User: The target is an ATP-binding protein from Rhodococcus.

Target sequence: MLTITTGLPGAGKTTFARAWVATDPQRRARVNRDDLRAMLFDAHGVLDPEQEDAVTAIERAAVANLLGVGMDVIVDATHLTDARRAVWTELAAVMGHDVVTHVIDTPVEECIRRDAARGAAGGRCVGADVITALDEKRRLAALDRG

Starting antibody Fv, numbered sequentially along each chain: VH: EVQLQESGPSLVKPSQTLSLTCSVTGDTLTSYIWSWIRKFPGNKLEYMGYIIFNGRTNYHPSLKSRISITRDTSKNQHYLQLSSVTTEDTATYYCANNLPEYWGEGTLVTVSA VL: DIVLTQSPATLSVTPGDSVSLSCRASQSVSASLHWYQQKSHESPRLLIKYAEELNSGIPSRFSGSGSGTDFTLSINSVETEDFGMYFCQQNYKRDSTFGGGTKLEIK

Predicted starting complex, target first:
Amino acid sequence: MLTITTGLPGAGKTTFARAWVATDPQRRARVNRDDLRAMLFDAHGVLDPEQEDAVTAIERAAVANLLGVGMDVIVDATHLTDARRAVWTELAAVMGHDVVTHVIDTPVEECIRRDAARGAAGGRCVGADVITALDEKRRLAALDRG
Amino acid sequence: EVQLQESGPSLVKPSQTLSLTCSVTGDTLTSYIWSWIRKFPGNKLEYMGYIIFNGRTNYHPSLKSRISITRDTSKNQHYLQLSSVTTEDTATYYCANNLPEYWGEGTLVTVSA
Amino acid sequence: DIVLTQSPATLSVTPGDSVSLSCRASQSVSASLHWYQQKSHESPRLLIKYAEELNSGIPSRFSGSGSGTDFTLSINSVETEDFGMYFCQQNYKRDSTFGGGTKLEIK
């Protein structure tokens, strides 16, 4: 089974995904792009294009291999556009699975507060302006462009 | 980087089986889908089917009775077999990975008496 | 099968012109639509993946847009090396198909 989260930065996707794995840790795995950046390159936020390509390739390979050995997998990321979700729909279909999308609909103001707190604790900080822009773009989603 | 190279006969007689090999080199760590695609005279492309890293296959419905895609992981090779060929199977045959992301150089196979 | 209809079939332009190529799907493919270039005697080259994402190593004059059924490949200021065939491809779920192609040729 492939599950993907969707929600604004700071919405609580990682908290949900970690709890979901903890329910059955022998059969459930979490893949998170920010953790891959930190693990591979000791970095927060967006990397150089070649490094971002490597992270993308490893993220997809990790999900494919985990599904292939019979694990249930959650991909913990924002997934706010059709293009970002289509990657996982395609991979799941090839592996013989559907994608389940888990929506985390935390209010924008709470997302901004949580994002700032995460940044102050040494984690990734996306910033209030970016989160607000993503929320507005999401609300105007009559446009199917990623 | 992944490099793919097709090999096999360039001429096949009608009713025979077309057999092609795809040899893969380079970094295949992130390649998990291996596909065959052909281009007919007149620039029409057809996605024939694929095999994934665990051996599962999917074939275009129009080819399902005639096509077989297999692999030998120890040689890093994938194989296409297309049985009962006709002149309508004359095409350039490509192997590819994933989306496709990388394509082989292609090999022209002519089916004629 | 999901049918991809490309238009126009042929587009004659002068280097420096900006152009748009259309791909229309017979049913929604979400953003699972990709664009390829194939020059004479060459293999196809991936230009745009997932409707809008520029593939590594592709010049920024190429861009893509769309979702669902209507997709566009744009070339801003065509260069002489851009002439050739352009194909769209969908891989929504398991069954992949290609469009019929657009030939971009010098006027």
């Amino acid at each position: 089974m492939l599950t993907i989260t969707t929600g604004l930065p700071g919405a609580g996707k990682t908290t949900f995904a970690r709890a979901w794995v903890a329910t059955d840790p022998q059969r459930r795995a979490r893949v998170n792009r920010d953790d891959l950046r930190a693990m591979l390159f000791d970095a927060h936020g967006v990397l150089d294009p070649e490094q971002e390509d490597a992270v993308t390739a490893i993220e997809r390979a990790a999900v494919a291999n985990l599904l292939g050995v019979g694990m249930d997998v959650i991909v913990d990321a924002t997934h706010l556009t059709d293009a970002r979700r289509a990657v996982w729909t395609e991979l799941a279909a090839v592996m013989g699975h559907d994608v389940v999308t888990h929506v985390i609909d935390t209010p924008v103001e709470e997302c901004i507060r949580r994002d700032a707190a995460r940044g102050a604790a040494g984690g990734r900080c996306v910033g209030a302006d970016v989160i607000t822009a993503l929320d507005e773009k999401r609300r105007l989603a009559a446009l199917d462009r990623g | 980087e992944v490099q793919l190279q097709e090999s096999g006969p360039s001429l096949v007689k009608p009713s025979q089986t077309l057999s092609l090999t795809c040899s893969v080199t380079g970094d295949t760590l992130t390649s998990y889908i291996w596909s065959w695609i052909r281009k007919f005279p007149g620039n029409k492309l057809e996605y024939m089917g694929y095999i994934i890293f665990n051996g599962r296959t999917n074939y275009h419905p129009s080819l399902k009775s005639r096509i077989s895609i297999t692999r030998d992981t120890s040689k890093n090779q994938h194989y296409l077999q297309l049985s009962s060929v006709t002149t309508e199977d004359t095409a350039t045959y490509y192997c590819a990975n994933n989306l496709p992301e990388y394509w082989g150089e292609g090999t022209l196979v002519t089916v004629s008496a | 099968d999901i049918v991809l209809t490309q238009s126009p079939a042929t587009l004659s332009v002068t280097p420096g012109d900006s152009v748009s190529l259309s791909c229309r799907a017979s049913q929604s493919v979400s953003a699972s639509l990709h664009w390829y270039q194939q020059k004479s005697h060459e293999s196809p080259r991936l230009l745009i993946k997932y409707a809008e994402e520029l593939n590594s190593g592709i010049p920024s004059r190429f861009s893509g847009s769309g979702s669902g059924t209507d997709f566009t490949l744009s070339i801003n200021s065509v260069e002489t090396e851009d002439f050739g065939m352009y194909f769209c491809q969908q891989n929504y779920k398991r069954d992949s198909t290609f469009g019929g192609g657009t030939k971009l040729e010098i006027k």

Model: Every structure and outcome here comes from computation, with nothing measured in an assay.

User: I'm thinking about Y to L at position 32 and I to L at position 52, both heavy. Worth it?

Model: Probably, yes. A gain in binding is predicted. Heavy Y32 lay against target A64 and L91, whereas leucine meets R60, A61 and A64. Heavy L52 keeps target M95 and adds V94, and light S32 gains a hydrogen bond to target E90. Leucine plausibly fits these largely nonpolar helical surfaces well, though neither change can take the credit alone. This candidate becomes the template.

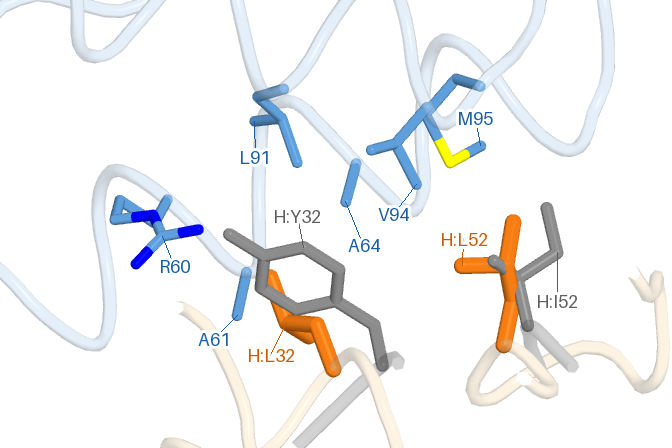
Heavy Y to L at position 32 and I to L at position 52 near target R60, A64, V94 and M95, with old side chains gray, new ones orange and target residues blue. Dashes in these pictures mark polar contacts in a single prediction; some don't hold up in repeat predictions, and the text doesn't count them.

User: Is a candidate with heavy I to A at position 33 and heavy F to L at position 53 worth synthesizing for tighter binding?

Model: No, it is predicted to bind far worse. In the template, heavy I33 touches target V94, and heavy F53 covers A64, N65 and M95. The candidate cannot be placed reliably, so its contacts are unknown. Shrinking both side chains may remove too much hydrophobic surface.

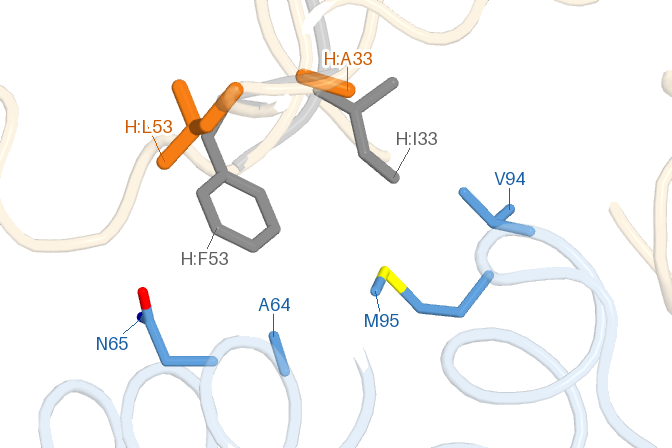
Heavy I to A at position 33 and F to L at position 53, laid onto the template's pose near target A64, N65, V94 and M95.

User: Suppose light V to I at position 29 and light K to R at position 93 were introduced. What would happen?

Model: Binding is predicted to improve. Light position 29 has no consistent target contact with either residue. Light K93 hydrogen bonds to target E90 through its backbone, and arginine keeps that bond while adding a salt bridge to E90 and contact with A93. Its broad charged group suits a carboxylate, though an indirect effect of the isoleucine remains possible. Both changes join the template.

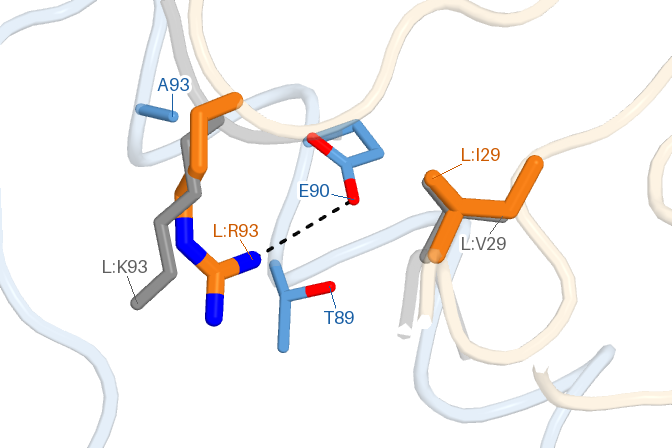
Light K to R at position 93 and V to I at position 29, with target T89, E90 and A93.

User: Does light S to G at position 30, with light R to K at position 93, bind better or worse than the template?

Model: Worse; predicted binding drops. Light S30 grazes target D82, and glycine loses that contact. Lysine gives up both the salt bridge and the backbone bond to target E90, only brushing A93. Light S56 also loses its hydrogen bond to target D53. This fits a preference for arginine, but the glycine may contribute.

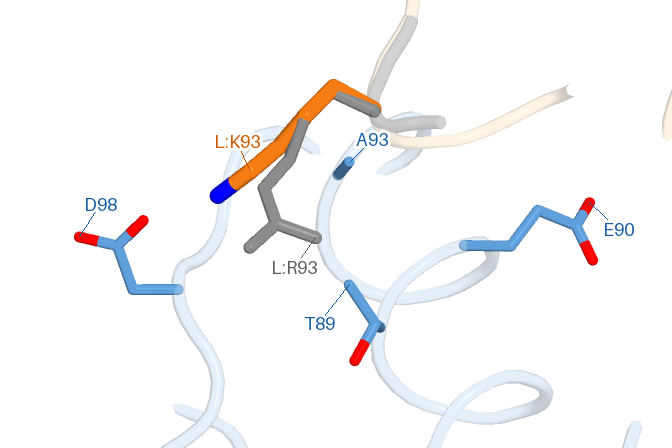
Light R to K at position 93, with target T89, E90 and A93.

User: Would you expect heavy N to K at position 54 and light Y to L at position 50 to help engage the target?

Model: No, they are predicted to hinder engagement severely. Heavy N54 only skims target M95, while light Y50 spreads across A83, A86 and V87. No dependable arrangement emerges for the candidate. Losing the broad ring could be costly, as could putting a charge beside methionine.

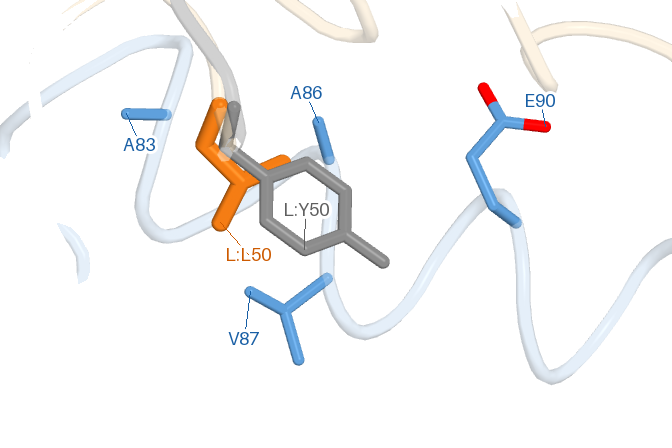
Light Y to L at position 50, laid onto the template's pose near target A83, A86, V87 and E90.

User: What about heavy L to F at position 52 with light S to G at position 30? Worth it?

Model: Probably not; binding is predicted to fall sharply. Heavy L52 rests on target V94 and light S30 lightly meets D82, but the candidate's placement is too uncertain to give new contacts. The same glycine appeared in a milder loss earlier, which hints that phenylalanine crowds the space beside V94.

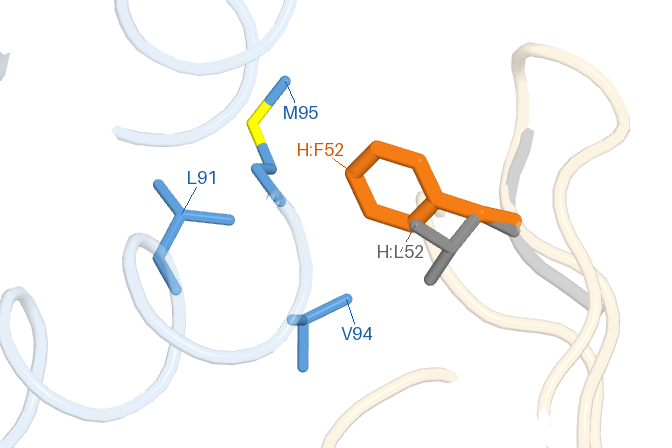
Heavy L to F at position 52, with target L91, V94 and M95.

User: Is light A to Y at position 31 worth synthesizing?

Model: No, the prediction is weaker binding. Tyrosine touches target D82 and A83, just as alanine does, but other contacts suffer. Light Y50 leaves target A83, light S67 loses its hydrogen bond to D82, and light N91 slips off E90. The larger side chain seems to displace its neighbors without reaching anything new.

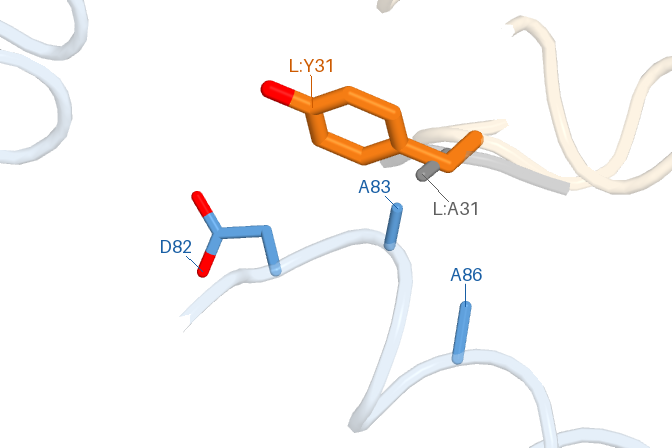
Light A to Y at position 31, with target D82, A83 and A86.

User: What would happen with heavy L to K at position 52 and light Y to S at position 50?

Model: Predicted binding would weaken greatly. The template has heavy L52 on target V94 and light Y50 on A83, A86 and V87, and the candidate yields no trustworthy complex. Both changes put polar residues against nonpolar surface, so either could be responsible.

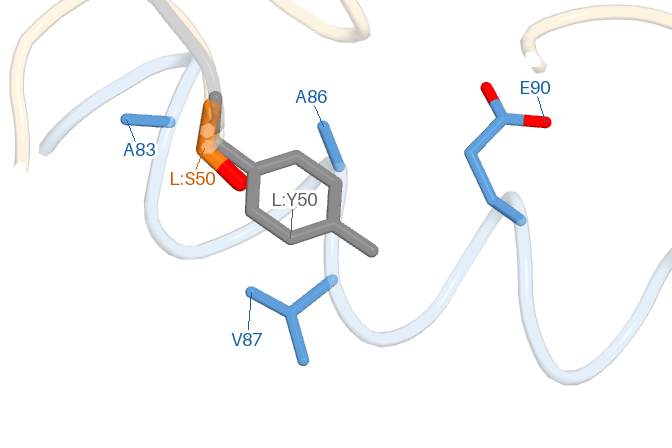
Light Y to S at position 50, laid onto the template's pose near target A83, A86, V87 and E90.

User: I'm deciding whether to order light S to F at position 30. Better or worse than the template?

Model: Worse, according to the prediction. Like serine, phenylalanine only grazes target D82. Light Y92 gains contact with target T89, but light S32 loses its hold on E90 and light S56 its hydrogen bond to D53. The ring may shift the loop while offering an aspartate little in return.

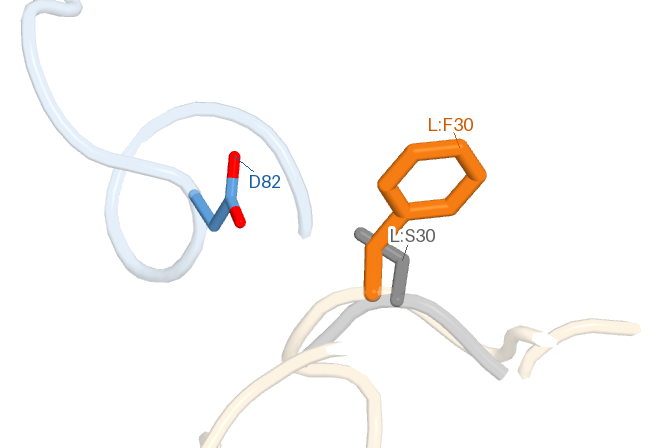
Light S to F at position 30, beside target D82.

User: Would heavy F to L at position 53 help on its own?

Model: No, it is expected to hinder binding. Phenylalanine spans target A64, N65 and M95, whereas leucine holds no lasting contact, so the ring's reach appears to matter. The loss is milder than when I to A at heavy position 33 accompanied it, suggesting that isoleucine matters too, although the template has since changed.

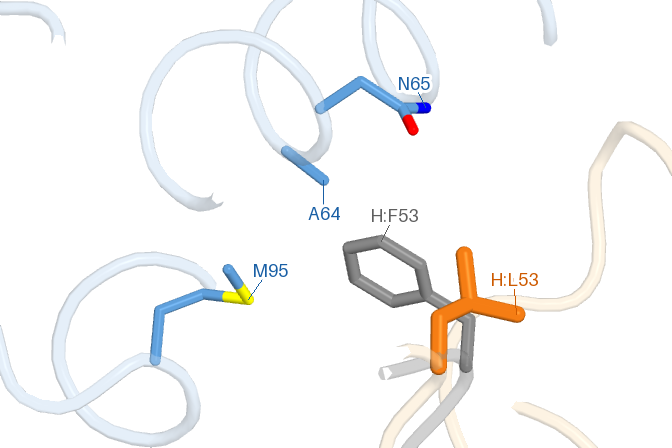
Heavy F to L at position 53, with target A64, N65 and M95.

User: I'm considering heavy F to Q at position 53 with light Y to I at position 50. Worth it?

Model: Probably not; a drop in binding is predicted. Glutamine loses target A64 and M95 and only brushes N65. Isoleucine keeps target A83 and V87 but loses A86. New hydrogen bonds link heavy Y50 to the target V94 backbone and light H34 to E90, while light R93 loses its backbone bond to E90. The new bonds apparently cannot make up for the surface the two rings covered.

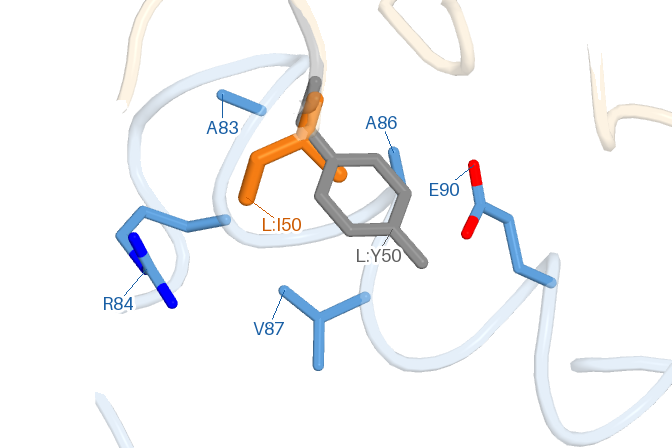
Light Y to I at position 50, with target A83, A86, V87 and E90.

User: Is light N to G at position 91 worth synthesizing for tighter binding?

Model: Yes, likely worth it, as binding is predicted to improve. Asparagine sits against target E90, which glycine hardly reaches. However, light H34 now hydrogen bonds to E90, light Y50 leans on it, and heavy Y50 bonds to the target V94 backbone. The bonds from light S56 to target D53 and from the light R93 backbone to E90 are lost. Removing the asparagine may let its neighbors settle more favorably around E90. This candidate becomes the template.

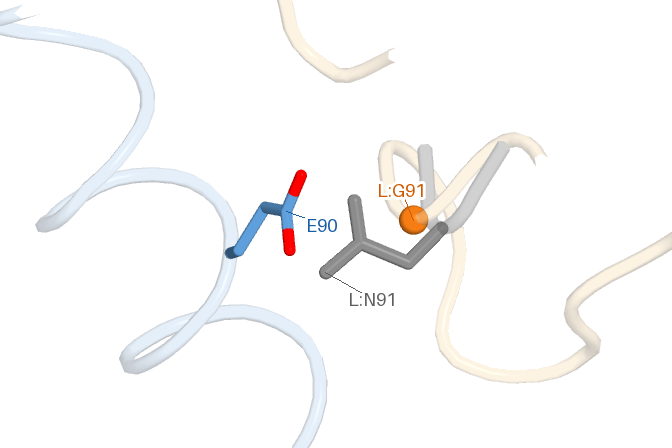
Light N to G at position 91, beside target E90.

User: Suppose light S to V at position 32 and light G to K at position 91 were introduced. What then?

Model: Little change in binding is predicted. Valine gives up serine's hydrogen bond to target E90 but contacts A86, T89 and E90. Lysine meets E90 more fully than glycine does, without forming a salt bridge. Light Y50 gains a hydrogen bond to E90, while heavy L52 loses target V94. Gains and losses seem to cancel, so light position 91 can hold a long side chain, at least in this pairing. The template stays.

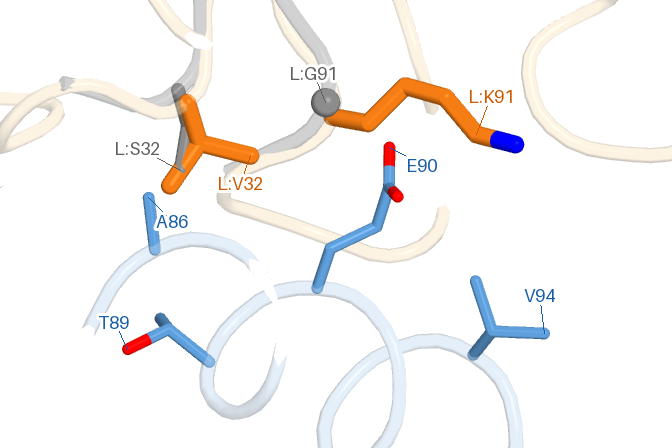
Light S to V at position 32 and G to K at position 91, with target A86, T89, E90 and V94.

User: Does light S to K at position 32 bind better or worse than the template?

Model: Far worse, in the prediction. Light S32 nestles against target E90 and hydrogen bonds to it, while the lysine candidate finds no convincing placement. Serine and valine are both compact, so lysine may be too long here despite its complementary charge.

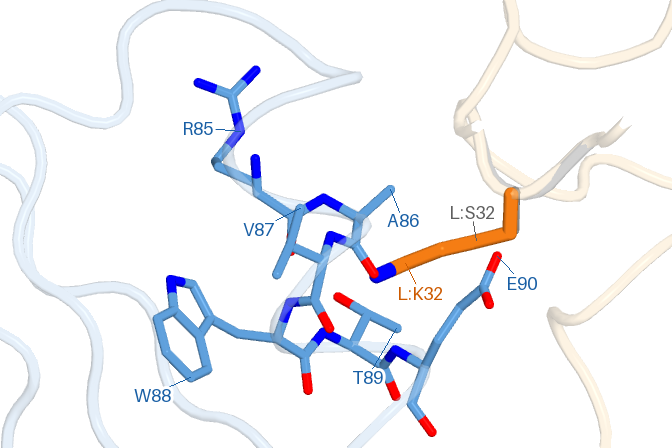
Light S to K at position 32, laid onto the template's pose near target A86, T89 and E90.

User: Which design is best overall, and what does this target want?

Model: The best is the current template, predicted to bind far better than the start through a confidently modelled interface. It carries heavy Y to L at position 32 and I to L at position 52, plus light V to I at position 29, N to G at position 91 and K to R at position 93.

Final sequences: VH: EVQLQESGPSLVKPSQTLSLTCSVTGDTLTSLIWSWIRKFPGNKLEYMGYILFNGRTNYHPSLKSRISITRDTSKNQHYLQLSSVTTEDTATYYCANNLPEYWGEGTLVTVSA VL: DIVLTQSPATLSVTPGDSVSLSCRASQSISASLHWYQQKSHESPRLLIKYAEELNSGIPSRFSGSGSGTDFTLSINSVETEDFGMYFCQQGYRRDSTFGGGTKLEIK

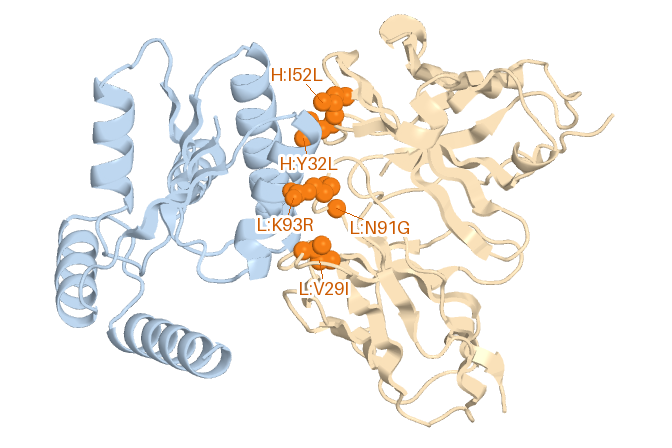
The final complex, with the target pale blue, the binder pale orange and side chains that differ from the start as orange spheres.

On the heavy chain, the predictions favor hydrophobic coverage of the target's helices: L32 against target R60 and A64, I33 and L52 against V94, and the F53 ring across A64, N65 and M95. Heavy Y50 adds a hydrogen bond to the V94 backbone.

On the light chain, they favor the Y50 ring over target A83, A86 and V87, with S32 and H34 hydrogen bonding to E90 and G91 beside it. Small residues suit light positions 30 and 31 near target D82, which light S67 hydrogen bonds, and light E53 forms a salt bridge with target R84. Arginine appears preferable to lysine at light position 93, although it is not among the final model's main contacts.

The predictions argue against aromatic bulk at light positions 30 and 31, lysine at light position 32, and leucine in place of heavy F53. Replacing light Y50, or putting phenylalanine or lysine at heavy position 52, also looks unfavorable, though that evidence comes only from paired changes.